The target is a 2Fe-2S ferredoxin-type domain-containing protein from Bdellovibrionales.

Target sequence: MPKVIIPQKNMTLDVEVGSNLMQVLLQAGLPVASSCDGDGICSMCRMKISGDVNPPELYEMDSLKRNKCEEGDRLSCQISITQDITVHTKYW

Starting binder sequence: SRIDAMIKENKDMMENDPLFSDAGVDMGIDNYQNVAEDKELSKTVREKFKAGKKELEGVKARRAAAQ

Every structure described here is a computed model, and every gain, loss or tie is likewise a prediction rather than a measurement.

## Step 1: R2S

R2S outperforms the starting design in silico and becomes the running best. Arg2, in the binder's first helix, forms a salt bridge with target Asp39, whereas Ser2 has no lasting contact with the target. The salt bridge appears dispensable, though the contacts do not explain why removing it helps.

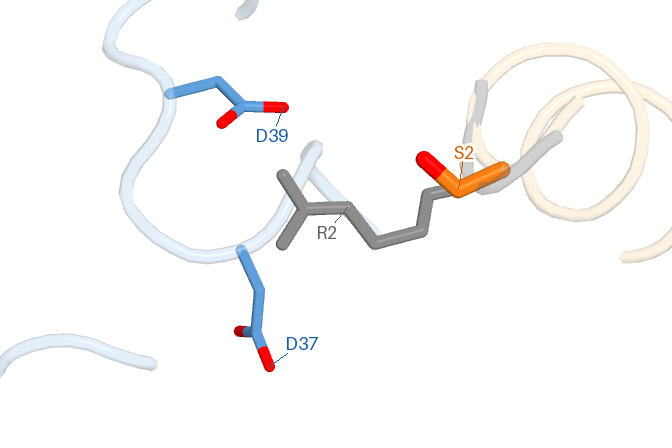
R2S near target Asp37 and Asp39, with the old side chain in gray, the new one in orange and target residues in blue. Dashes in these pictures mark polar contacts in a single prediction; the text follows the consensus of the predictions, so the two can differ.

## Step 2: N10H/N31D

N10H/N31D is expected to reduce affinity and is dropped. In the first helix, binder His10 keeps the hydrogen bond to the backbone of target Ser34 but trades packing on that residue for target Met44. In the second, binder Asp31 turns a hydrogen bond with target Arg46 into a salt bridge and loses contact with target Ser43. Either change could be responsible.

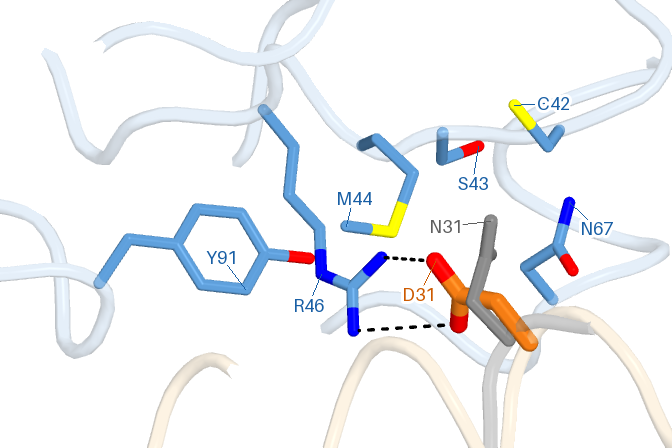
N31D with target Ser43, Met44, Arg46 and Asn67.

## Step 3: F49Y

With F49Y, predicted affinity is essentially unchanged, and the running best keeps Phe49. Both rings lie against target Ile41 and Cys42 from the binder's third helix. The added hydroxyl finds no hydrogen-bond partner on the target, which may be why it brings nothing.

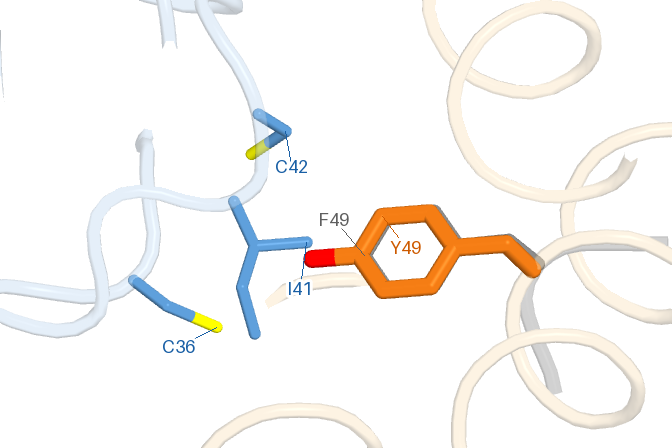
F49Y beside target Cys36, Ile41 and Cys42.

## Step 4: N10H

On its own, N10H underperforms the running best in silico and is set aside. Binder His10 again keeps target Ala33 and the Ser34 backbone hydrogen bond while shifting its packing from Ser34 to Met44. Binder Met6 also loses target Ser34, and binder Phe49 loses target Cys42. The ring probably fits this loop less closely than the compact amide, and could account for some of the loss in step 2.

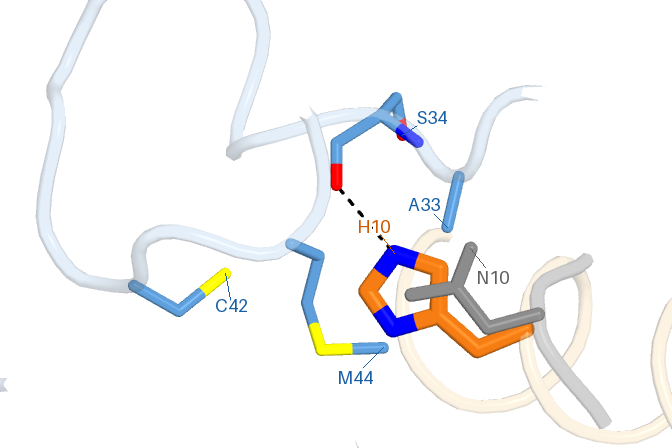
N10H with target Ala33, Ser34, Cys42 and Met44.

## Step 5: D38V

D38V is expected to reduce affinity sharply, so Asp38 stays. From the loop after the binder's second helix, Asp38 forms a salt bridge with target Arg66. Valine still touches the arginine but cannot pair with its charge, and binder Leu41 loses its contact there too. This suggests that the charge pair helps hold the whole loop against the target.

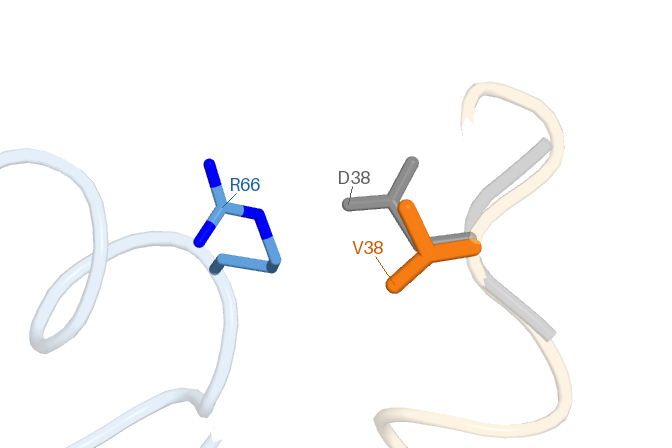
D38V facing target Arg66.

## Step 6: I3V/D38M

The pair I3V/D38M underperforms in silico and is not kept. Binder Val3, like the isoleucine it replaces in the first helix, only grazes target Cys36 and Ile41. Binder Met38 packs on target Arg66 without a salt bridge, and binder Asn31 loses its hydrogen bond to target Arg46, although new ones appear elsewhere. The missing charge is a plausible cause, but the two changes are not separated.

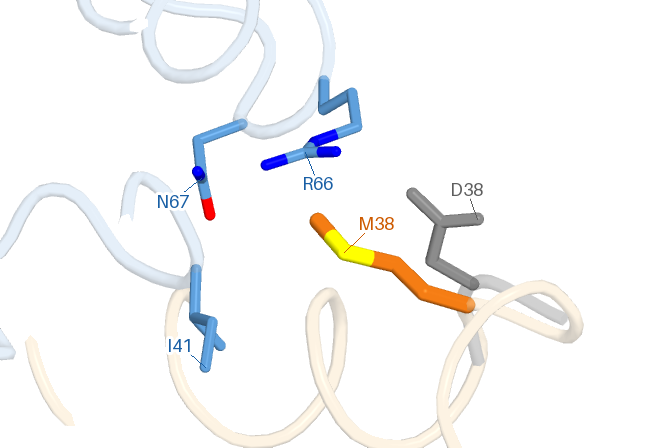
D38M with target Ile41, Arg66 and Asn67.

## Step 7: L41F

L41F is expected to reduce affinity, and the binder retains Leu41. In this loop position, phenylalanine keeps target Arg66 and also reaches target Ile41. However, binder Asn31 loses its hydrogen bond to target Arg46, and binder Asn34 stops packing on target Asn67 and rearranges its hydrogen bonding there. The ring may gain its contact by unsettling the second helix.

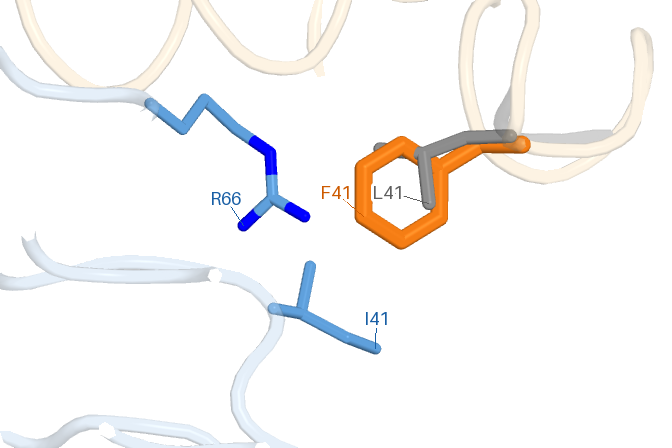
L41F with target Ile41 and Arg66.

## Step 8: N10H/S21P

In silico, N10H/S21P underperforms the running best and is discarded. Binder His10 shifts toward target Met44 as before. Ser21, in the loop between the binder's first two helices, hydrogen-bonds to the backbone of target Lys90 and Tyr91. Proline has neither a hydroxyl nor a backbone NH, and keeps only the packing on Tyr91. Since N10H is unfavorable alone, the proline's share is uncertain.

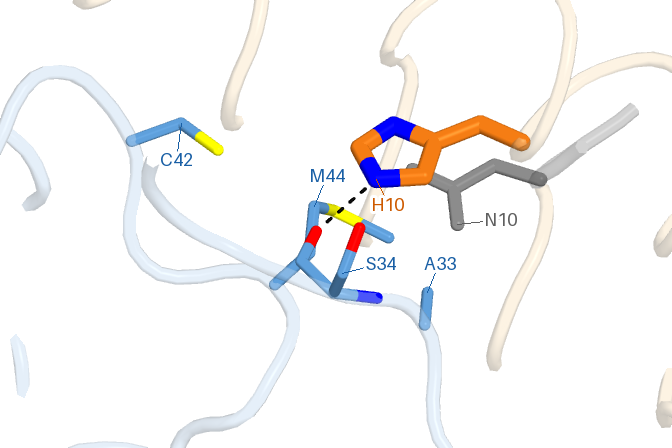
N10H, as modelled alongside S21P, with target Ala33, Ser34, Cys42 and Met44.

## Step 9: L19K/V35Q

L19K/V35Q underperforms by a wide margin in silico and is abandoned. No reliable complex is predicted, so the new contacts cannot be read. In the running best, binder loop residue Leu19 rests on target Pro31, and binder Val35, in the second helix, covers target Ile41 and Cys42. Both changes put polar side chains at nonpolar contacts, and either might disrupt docking.

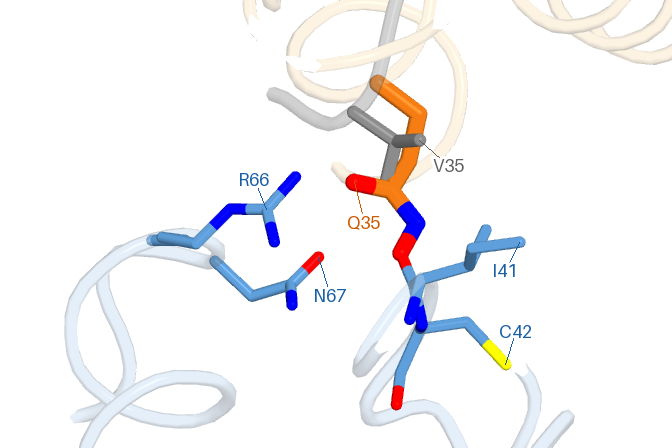
V35Q with target Ile41, Cys42, Arg66 and Asn67.

## Step 10: I3N/G24V

A large drop in affinity is predicted for I3N/G24V, which is not carried forward. Binder Asn3 remains at the fringe, near target Asp39 and Ile41. In the second helix, binder Val24 packs on target Tyr91, which glycine only brushes. Meanwhile binder Met13 loses target Pro31 and Val32, and binder Asn10 stops packing on target Ala33. The first helix seems to shift, but which change moves it is unresolved.

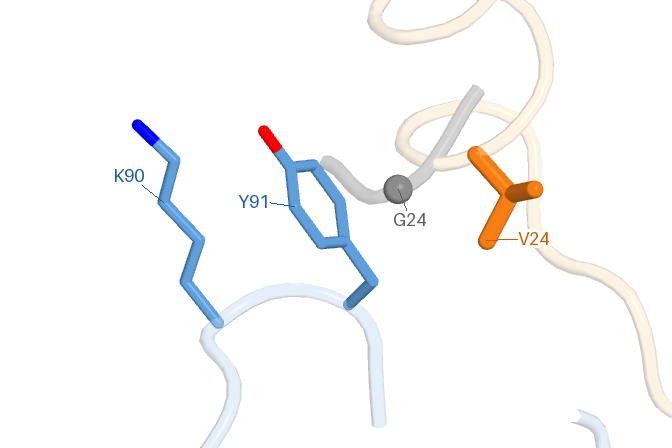
G24V beside target Lys90 and Tyr91.

## Step 11: M13W/V35F

M13W/V35F is expected to reduce affinity greatly, and the running best stands. The models offer no trustworthy placement of this binder. Its original Met13, in the first helix, packs on target Pro31 and Val32, while its Val35 sits on target Ile41 and Cys42. Both replacements are hydrophobic but much bulkier, so crowding at one or both sites is a reasonable guess.

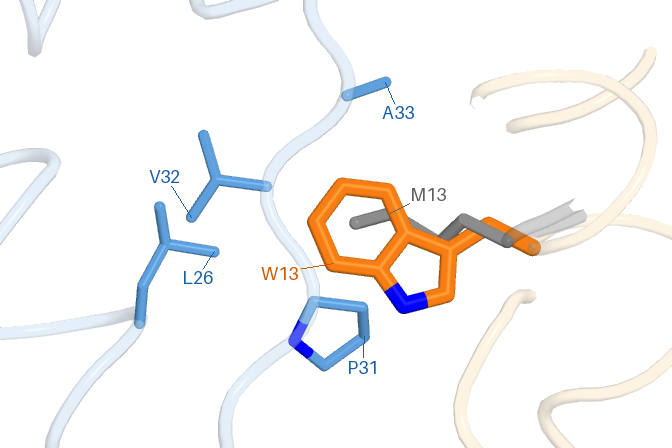
M13W with target Leu26, Pro31, Val32 and Ala33.

## Step 12: N31S

N31S performs on a par with the running best in silico and is not adopted. Binder Asn31 packs on target Ser43, Met44 and Asn67 and hydrogen-bonds to Arg46 and the Ser43 backbone. Serine gives up the packing and the backbone bond, but hydrogen-bonds to both Arg46 and Asn67. Those links, with added packing from binder Met27, Tyr32 and Val35, may compensate.

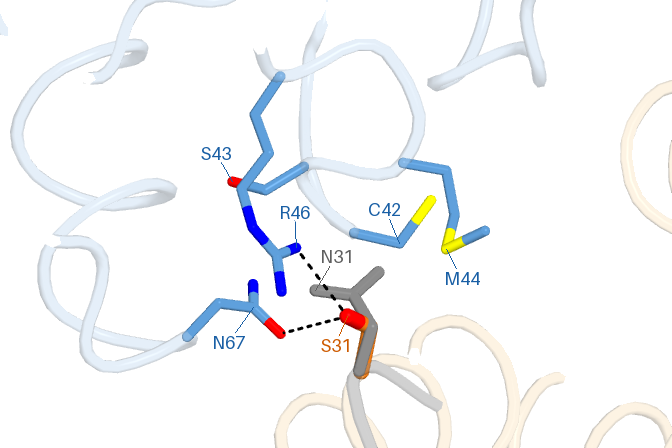
N31S with target Ser43, Met44, Arg46 and Asn67.

## Step 13: N31E/Y32R

Affinity is expected to fall with N31E/Y32R, so neither change is kept. Binder Glu31 hydrogen-bonds to the backbone of target Ser43 and Met44 but, despite its charge, does not pair with target Arg46. Next door, binder Arg32 scarcely reaches the Met44 side chain that tyrosine packs against. Losing either the Arg46 link or the aromatic contact could explain the result.

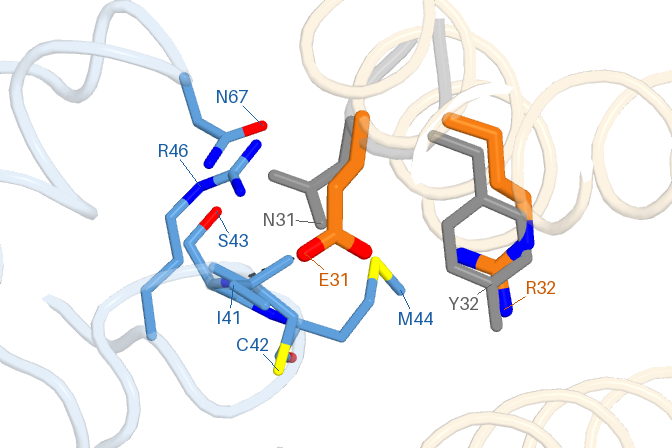
N31E/Y32R with target Cys42, Ser43, Met44, Arg46 and Asn67.

## Step 14: G28M/D38Y

G28M/D38Y underperforms heavily in silico and is rejected. In the second helix, binder Met28 reaches target Ala33, Met44 and Tyr91, where glycine makes almost no contact, but binder Phe20 loses Ala33. Binder Tyr38 touches target Arg66 without a salt bridge. Since removing Asp38 is costly by itself in step 5, the methionine cannot be judged from this pair.

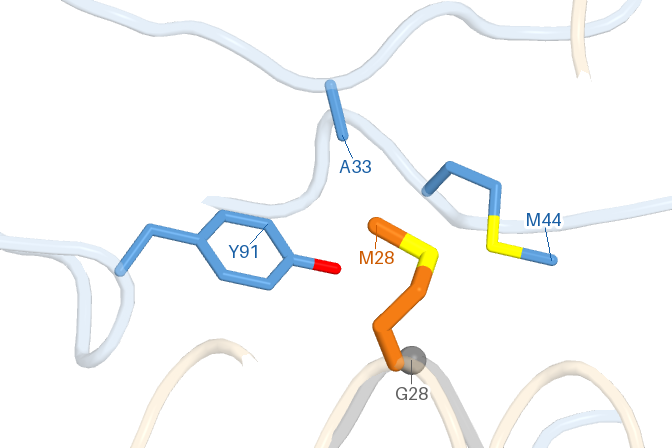
G28M among target Ala33, Met44 and Tyr91.

## Step 15: I3F/N34Y

I3F/N34Y is expected to enhance affinity, and both changes join the running best. Binder Phe3 packs on target Cys36 and Ile41, which isoleucine only skims. In the second helix, binder Tyr34 gives up a hydrogen bond to the backbone of target Asn67 but lies against both Asn67 and Lys68. Binder Leu41 also gains target Ile41. The rings plausibly cover underused surface, though neither can be credited alone.

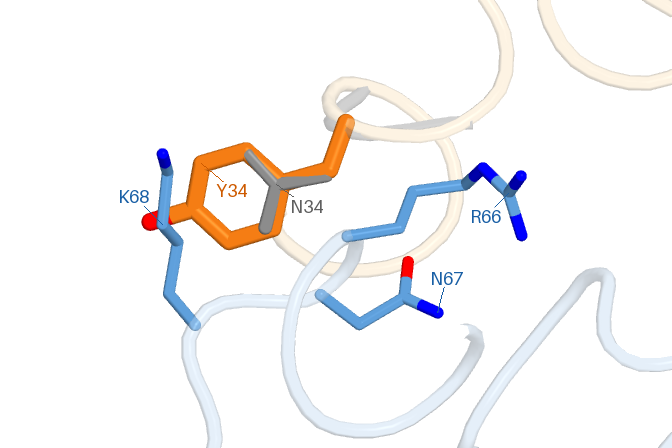
N34Y with target Arg66, Asn67 and Lys68.

## Step 16: S1A

S1A underperforms the updated running best in silico, so Ser1 remains. At the binder's N-terminus, the backbone of Ser1 hydrogen-bonds to target Asp37, while Ala1 hardly contacts it. Alanine has the same backbone groups, so the effect is probably indirect: the serine hydroxyl may help position the start of the helix.

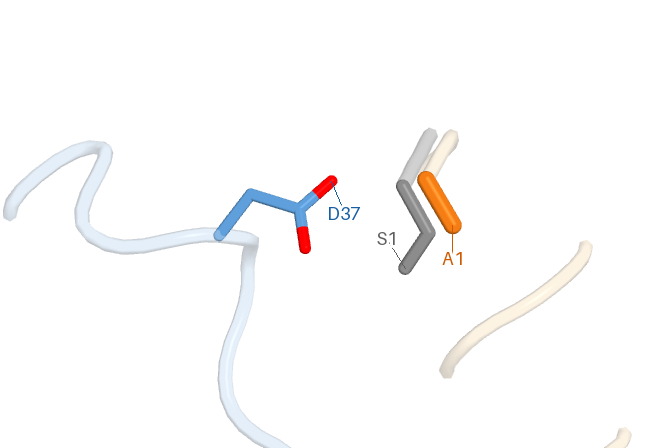
S1A near target Asp37.

## Step 17: F20W

F20W outperforms the running best by a wide margin in silico and is carried forward. From the binder's first interhelical loop, Trp20 keeps phenylalanine's contacts with target Pro31, Ala33 and Tyr91 and adds Val32. Binder Met13 moves from target Val32 to Ala33, and binder Ser21 gains a hydrogen bond to the backbone of target Tyr91. The larger indole likely fills this hydrophobic patch more completely and seats the loop better.

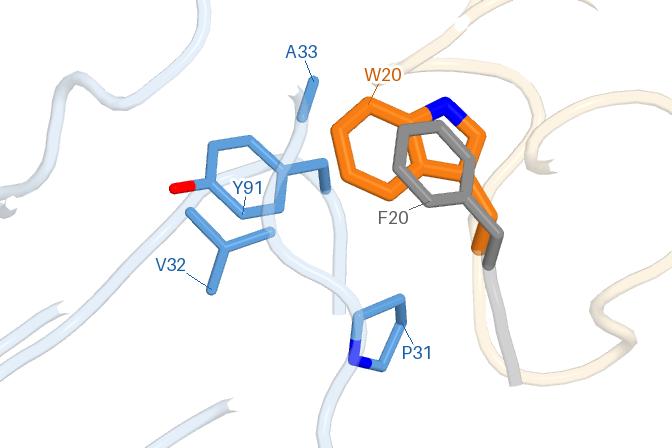
F20W with target Pro31, Val32, Ala33 and Tyr91.

## Step 18: A23V

A23V is expected to reduce affinity and is left out. At the start of the binder's second helix, both residues make only glancing contact with target Lys90, so the interface offers no clear explanation. Valine's lower helix propensity is one possibility.

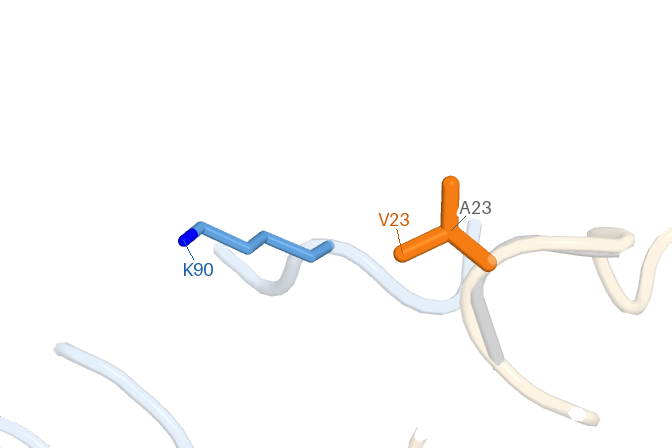
A23V near target Lys90.

## Step 19: N31V

With N31V, the design underperforms markedly in silico, and Asn31 stays. Valine packs on target Cys42 and Met44 but forfeits the hydrogen bonds to target Arg46, Asn67 and the Ser43 backbone. Binder Asp38 and Leu41 also stop packing on target Arg66. Given that serine is tolerated, hydrogen bonding appears to matter more here than bulk.

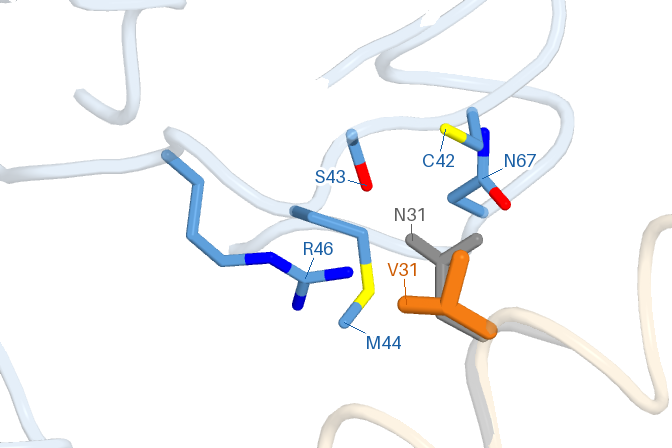
N31V with target Cys42, Ser43, Met44, Arg46 and Asn67.

## The final design

The best design overall comes from step 17 and carries R2S/I3F/F20W/N34Y. It far outperforms the starting design in silico, and its interface is predicted with confidence.

Final binder sequence: SSFDAMIKENKDMMENDPLWSDAGVDMGIDNYQYVAEDKELSKTVREKFKAGKKELEGVKARRAAAQ

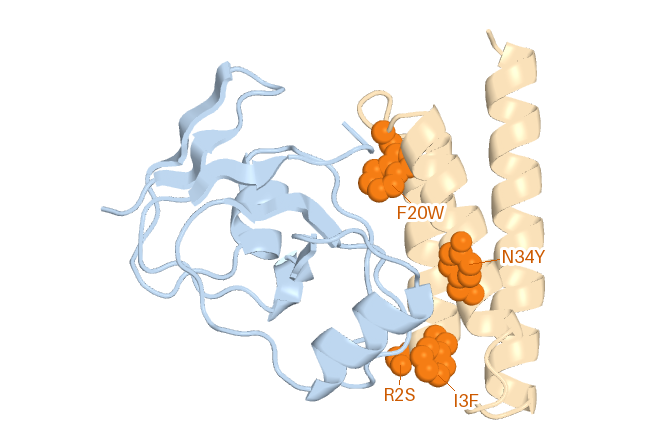
The final complex, with the target in pale blue, the binder in pale orange and side chains that differ from the start as orange spheres.

## What this target wants

The predictions favor hydrophobic cover in two areas. Target Pro31, Val32, Ala33 and Tyr91 are best served by tryptophan at binder position 20, flanked by Met13 and Leu19. Target Cys36, Ile41 and Cys42 are covered by binder Phe3, Met6, Val35, Leu41 and Phe49. Binder Tyr34, favored together with Phe3, extends the interface to target Lys68.

The models also favor specific polar partners. Binder position 31 suits a small, neutral hydrogen-bonding residue, asparagine or serine, facing target Arg46 and Asn67. Binder Asp38 supplies the negative charge for target Arg66. Binder Asn10 fits the loop at target Ser34, Ser21 bonds to the backbone of target Lys90 and Tyr91, and Ser1 lies by target Asp37. At binder position 2, serine is preferred even at the cost of a salt bridge.

On the binder, the predictions argue against uncharged replacements for Asp38, valine at 31 or 23, histidine at 10, phenylalanine at 41 and alanine at 1. Polar or bulky replacements for Val35 also look risky, though they appear only in pairs. Added contact is a poor guide by itself, since several designs that touch more target at one site lose contacts elsewhere and are predicted to bind more weakly.